Nanobody variants against a metalloprotease TldD/E N-terminal domain-containing protein

The target is a metalloprotease TldD/E N-terminal domain-containing protein, or possibly one domain of it: MRESPVSAARTAIGDHLRSLVYFTANGHDQIYLRSDLERGADVDRSAENERLGFPSMAAYGDSELGDYRFTVRAFSRGYVVRVIAGDRGAFATTDEMPISEFEEVATAIEKVLEEAR

The starting nanobody, numbered sequentially rather than by an antibody scheme, is: EVQLVESGGGVVQPGGSLRLSCAASGFTVSDHIMSWVRQAPGKGPEWVSSILSVGGITLYADSVKGRFTISRDNSKNTLYLQMNSLRPEDTALYYCARDYALGNPGYFSYSSQGTLVTVSS

Here is the predicted structure of the unmutated complex.
């Protein structure tokens, strides 16, 4: 099967990737789910919470730290990596993985957002 | 019972246009990710385009960007694929799918025979 934008992101992130979710202030779509997981896995736990990121992003518009890049949330068995760009966002849920790889995960998510225009 | 019925295929010259339709019953198309997938003779399935439920966001394979447009008509519960500037390599059986996972082919569901598009010079 020819590769979709989400398939390219899955290849970049590897087997640690559990799910990808695209969202706006008003809703969300689970656009990737690893084949061993139940449909809807990770969505109920994270989607409503990650939509709260839109109002908080306005607070960082002129930060001395520079522009927003991504958010990581660490859990005992995995991570959420979230990117917000304007009025759109996406997050990945992952199994345990090295912290050093989070920039690559975020870059893969950014490509999904760029192609989901 | 979920059903997807494709129509609109046919024989067309290179550079021509066709509009495919996918009539859905048993569910509401705007509540799901809906996709077009094609299978050329002797090849495996190839994802073509998707429309998300959130905001009607559309995605396209690179091979069709700028030539194909996916859309839906919620009042008719129908998905469309407008295909312009057709090329011989677009020849394939086209079918629609509900919940096609863009990065994982094991997550789409459909039960249709598709509609055949033949682009011949």

All structures and effects on binding described here are computed, and none has been tested by experiment.

The first candidate, S53N/Y100F, ranks lower than the starting design. Binder Ser53 originally hydrogen bonds to target Asp29 through both backbone and side chain, while binder Tyr100 has no stable partner. The variant cannot be placed reliably on the target, so its new contacts are unknown.

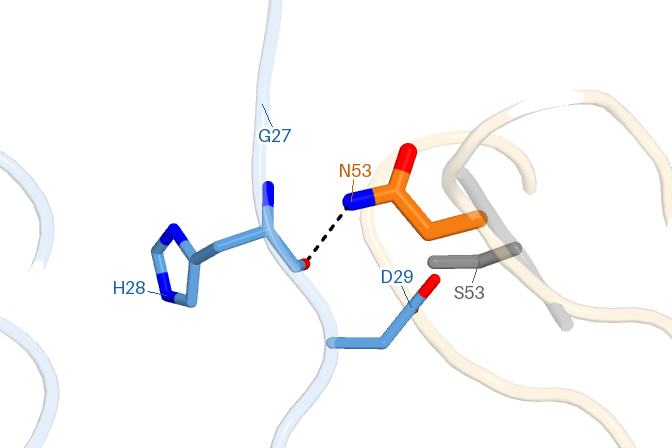
S53N beside target Gly27, His28 and Asp29, with the old side chain gray, the new one orange and target residues blue. The close-ups each come from a single predicted structure, whose polar contacts are dashed; only those that persist from model to model count as bonds in the text.

Y100F alone is predicted to be harmless. Phe100 rests against target Arg39, and binder Leu102 meets target Pro5, but neither brings an advantage and the starting design stays. This points to S53N as the likely cause of the preceding loss.

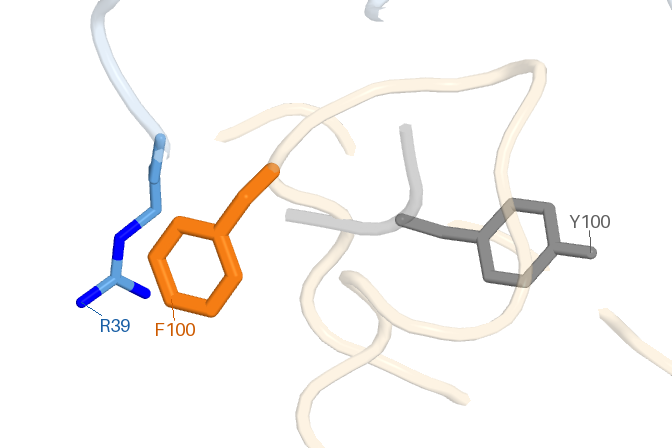
Y100F near target Arg39, with the old binder laid onto the new pose.

S53D/F108Y is predicted to weaken binding. Binder Phe108 had no lasting contact, and the variant yields no trustworthy pose. Aspartate at 53 would put a negative charge beside target Asp29, a plausible penalty, although the two substitutions are not tested separately.

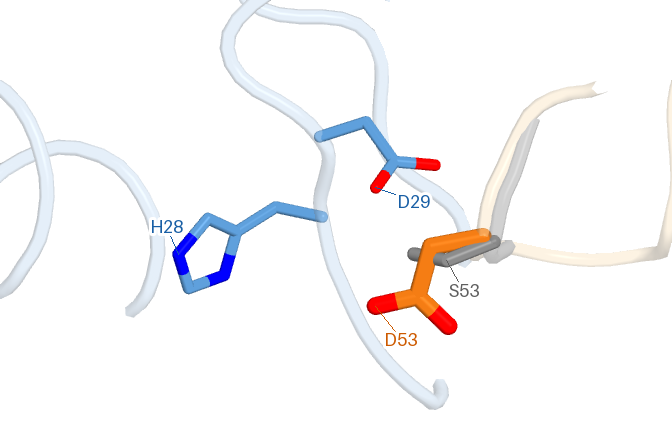
S53D beside target His28 and Asp29.

S53R/G103H underperforms in silico. Binder Gly103 had no consistent partner, and placement is again uncertain. Arginine could complement the charge of target Asp29, so serine's small size and hydrogen bond geometry may matter more than charge, though His103 could also be responsible.

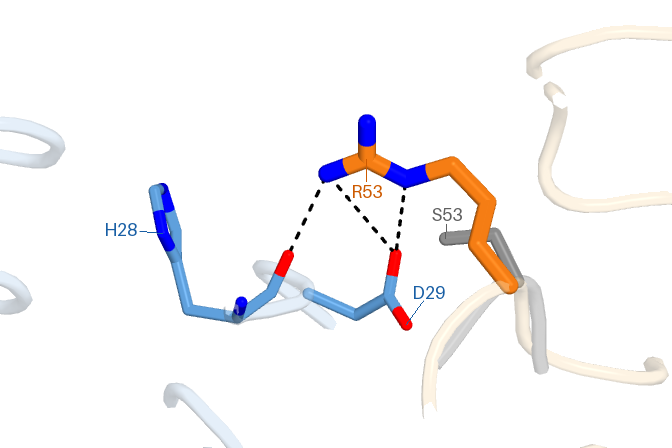
S53R beside target His28 and Asp29.

Y100L ranks level with the starting design and is not kept. Like phenylalanine, Leu100 lies against target Arg39, suggesting that nonpolar contact there adds little on its own.

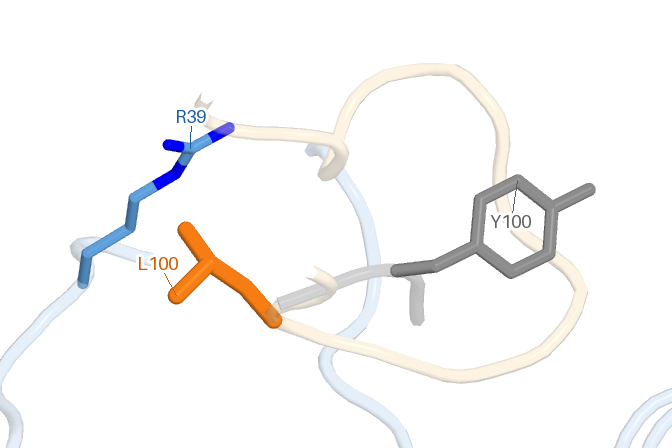
Y100L near target Arg39, with the old binder overlaid on the new pose.

Y107D is predicted to strengthen binding and becomes the best design so far. Binder Tyr107 packed against target Leu33 and Ser35 and hydrogen bonded to the backbone of Arg34 and Ser35, whereas Asp107 holds no steady contact. Elsewhere, binder Leu59 gains target Ile31 and binder Asn104 gains target Ser35. Removing the ring may let the binder settle better, but the contacts do not clearly explain the gain.

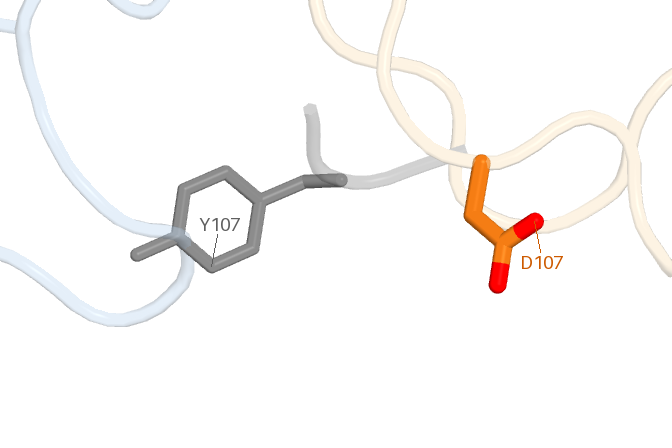
Y107D, with the old binder laid onto the new pose and no target residue near enough to draw.

I33Y leaves predicted binding about the same and is set aside. Binder Ile33 touches target Asp29, and the larger tyrosine keeps that contact while also reaching target Ile31. There appears to be room for a ring, but no reward for it.

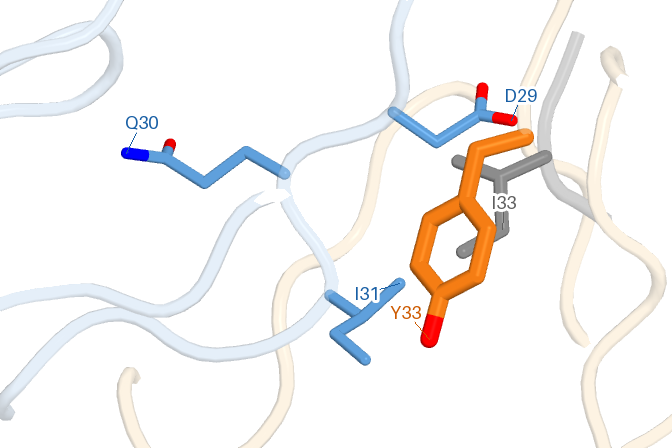
I33Y with target Asp29, Gln30 and Ile31.

G55D/I57A is predicted to boost binding, and both substitutions are carried forward with Y107D. Where glycine had no stable contact, Asp55 hydrogen bonds to target Tyr22 and packs against Tyr22 and Thr24. Ile57 lay against target Tyr22 and Ala116, while the smaller Ala57 meets Ala116 and Arg117.

The pose also shifts. Binder Thr58 pairs its backbone with that of target Arg117, and binder Trp47 settles on target Ser4 and Pro5. Binder Leu52, Leu59 and Leu102 lose target Asp29, Ile31 and Val6, respectively. The new polar contact and the reduced bulk may both contribute, but their effects cannot be separated.

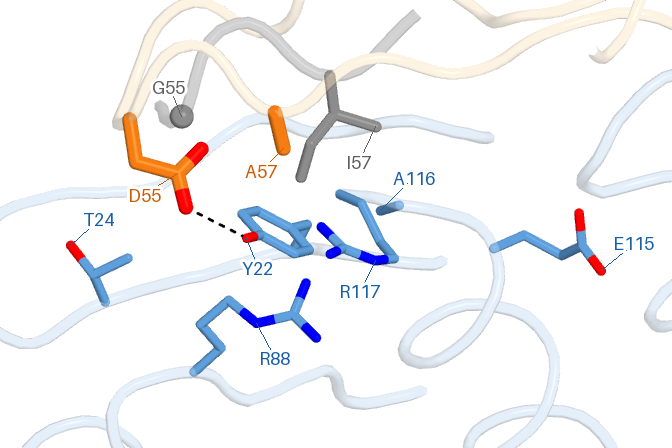
G55D/I57A with target Tyr22, Thr24, Arg88, Glu115, Ala116 and Arg117.

N104S is predicted to be harmless, though it is not adopted. In this pose binder Asn104 has no steady partner, and serine only grazes target Leu33. Binder Leu102 gains packing with target Val6 and a backbone hydrogen bond with Leu33, to no evident benefit.

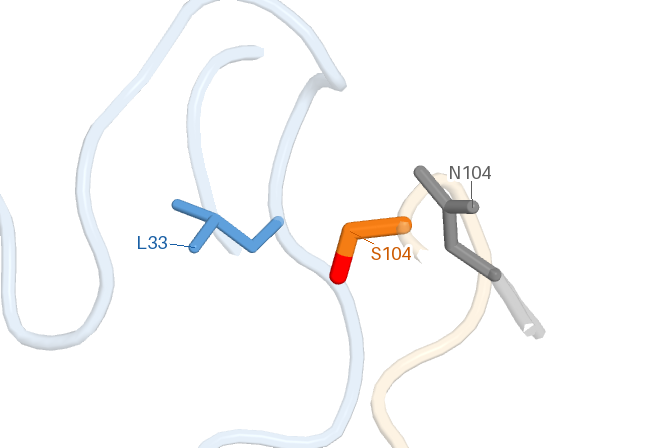
N104S near target Leu33, with the old binder superposed on the new pose.

P105L ranks alongside the best design so far, which stays. Neither proline nor leucine engages the target consistently. Binder Leu102 gains target Val6, and binder Leu102 and Gly103 form backbone hydrogen bonds with target Leu33 and Ser35. These gains may be offset as binder Trp47 loses target Pro5 and binder Val54 loses target Thr24.

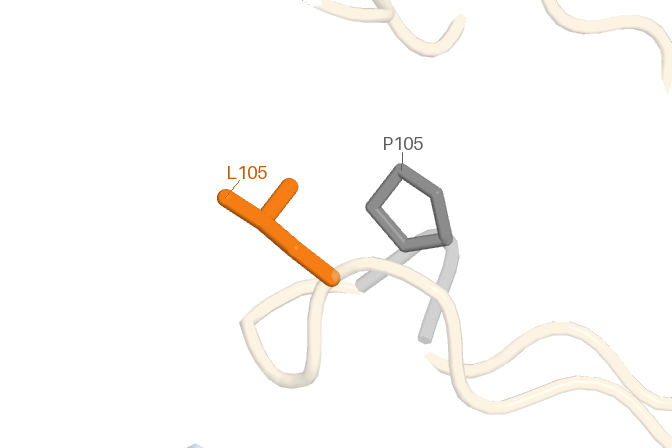
P105L, with the old binder laid onto the new pose and no target residue within drawing distance.

N104V makes no appreciable difference in silico and is dropped. Valine, like asparagine, finds no lasting partner, which fits a position that contributes little through its side chain.

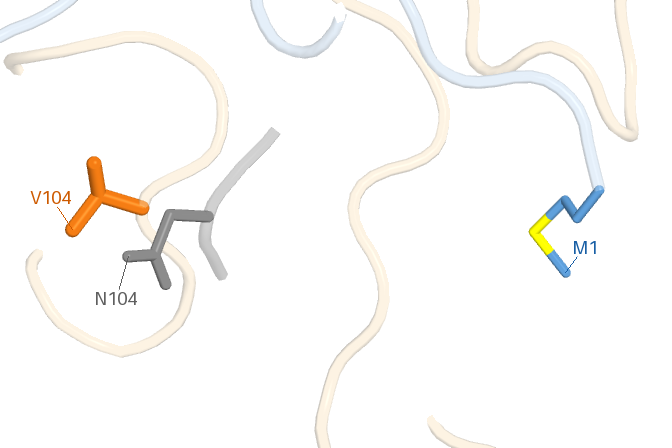
N104V with target Met1.

D55M/Y100Q is predicted to diminish binding sharply. Met55 still touches target Thr24 but loses both the hydrogen bond and the packing with Tyr22. Binder Tyr100, which by now rests on target Arg39, gives way to a glutamine that only brushes target Gln30. A new hydrogen bond from binder Asn104 to the backbone of target Leu33 does not compensate. The earlier tolerance at position 100 casts suspicion on D55M, but glutamine is not tested alone.

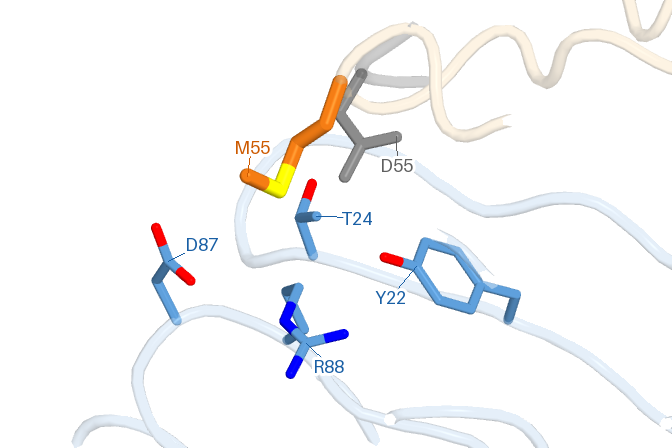
D55M with target Tyr22, Thr24, Asp87 and Arg88.

T58K is predicted to be neutral and is not retained. Threonine and lysine make the same backbone hydrogen bond with target Arg117, an interaction that needs no particular side chain.

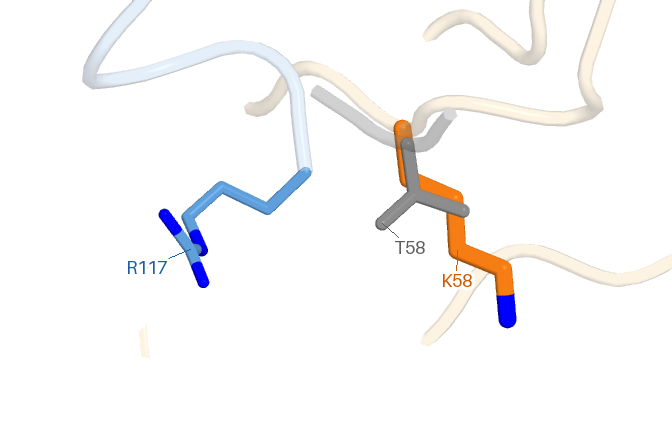
T58K beside target Arg117.

L102P/S109D outperforms the best design so far in silico and replaces it. Pro102 keeps leucine's contacts with target Pro5 and Ile31, and its ring may stiffen the loop. Ser109 had no stable partner, whereas Asp109 forms a salt bridge with target Arg39. Binder Tyr100 adds packing and a hydrogen bond with target Gln30, and the backbone of binder Pro45 bonds to target Arg2. Charge pairing, loop rigidity or both could explain the gain.

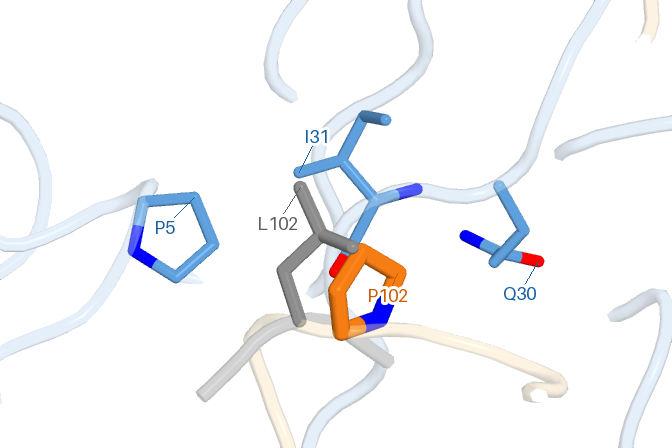
L102P with target Pro5, Gln30 and Ile31.

S53N/G103Y ranks lower. Asn53 keeps the backbone hydrogen bond to target Asp29 but loses the one made by serine's hydroxyl. Tyr103 preserves glycine's backbone pairing with target Ile31 and adds packing against Val6, Ile31 and Tyr32. Meanwhile, binder Pro45 loses target Arg2, and binder Ala61 and Asp62 lose target Glu3. The result fits a preference for Ser53, although bulk at 103 may also hurt.

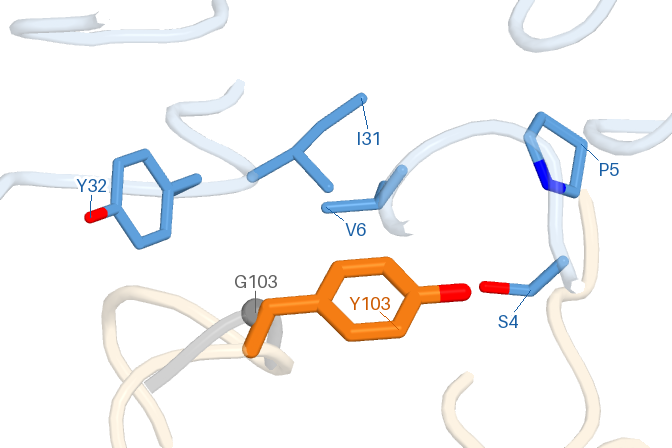
G103Y with target Ser4, Pro5, Val6, Ile31 and Tyr32.

Y100F/N104S is predicted to be harmless but is not carried forward. Phe100 gives up tyrosine's hydrogen bonds to target Gln30 and the Gly40 backbone, still packs against Gln30 and Arg39, and adds Leu33. Ser104 keeps the hydrogen bond that asparagine now makes to the backbone of target Leu33 but loses contact with Tyr32. Binder Ala101 gains target Ile31, and the added packing may balance the losses.

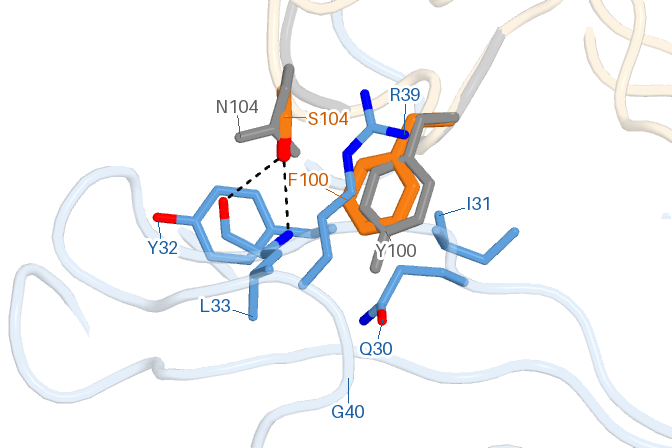
Y100F/N104S with target Gln30, Ile31, Tyr32, Leu33, Arg39 and Gly40.

T58Y/A101F is predicted to be harmful. Tyr58 retains the backbone bond with target Arg117 and also packs against it. Phe101 extends alanine's contacts with target Gln30 and Tyr32 to include Ile31 and Leu33. Binder Ala57 gains target Tyr22, and binder Leu59 trades target Glu115 for Pro5, while binder Pro45 and Asp62 lose their bonds to target Arg2 and Glu3. One or both rings may displace the binder from the target's N-terminal segment.

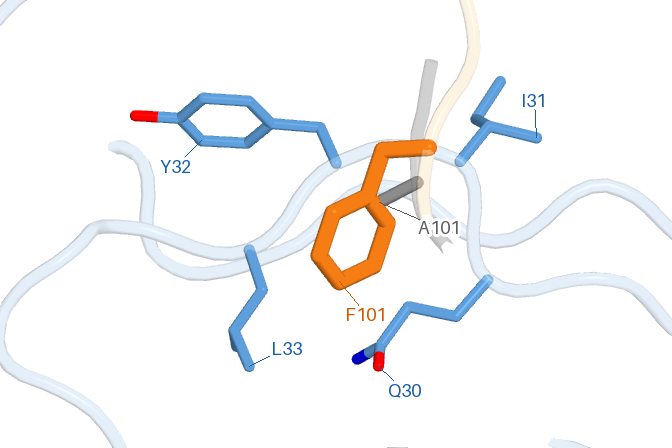
A101F with target Gln30, Ile31, Tyr32 and Leu33.

The best design overall carries G55D/I57A/L102P/Y107D/S109D, ranks far higher than the start and has a confidently predicted interface: EVQLVESGGGVVQPGGSLRLSCAASGFTVSDHIMSWVRQAPGKGPEWVSSILSVDGATLYADSVKGRFTISRDNSKNTLYLQMNSLRPEDTALYYCARDYAPGNPGDFDYSSQGTLVTVSS

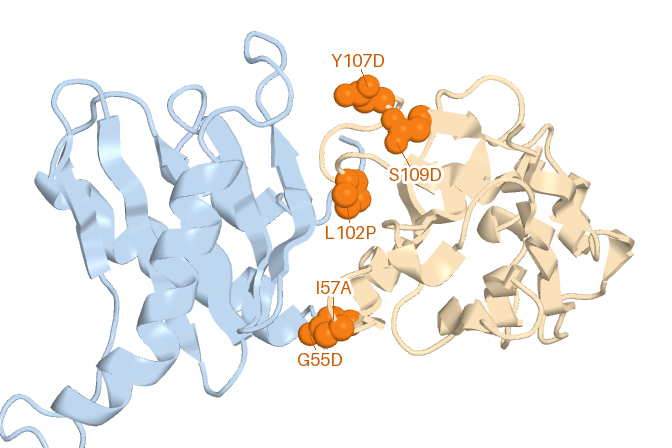
The whole final complex, with the target pale blue, the binder pale orange and side chains that differ from the start as orange spheres.

The predictions favor a binder that fits closely along the target's strands from Tyr22 to Leu33. Binder Ser53 supplies a small hydroxyl for target Asp29, flanked by nonpolar Leu52 and Val54. The favored pair at binder positions 55 and 57 is an aspartate that hydrogen bonds to target Tyr22 and a small alanine against target Ala116 and Arg117. Binder positions 58 and 103 contribute backbone pairing with target Arg117 and Ile31.

In the binder's long loop, the models favor Pro102 against target Pro5 and Ile31, together with acidic residues at 107 and 109, both of which form salt bridges with target Arg39 in the final complex. Position 100 accepts tyrosine or phenylalanine against target Gln30 and Arg39, and binder positions 33, 104 and 105 tolerate the alternatives tried.

The predictions argue against replacing Ser53, against D55M/Y100Q, and against large rings at 101 or 103, although each warning rests on paired substitutions. Extra packing alone does not reliably raise a candidate's rank, and both candidates that gain it while losing hydrogen bonds to target Arg2 and Glu3 rank lower.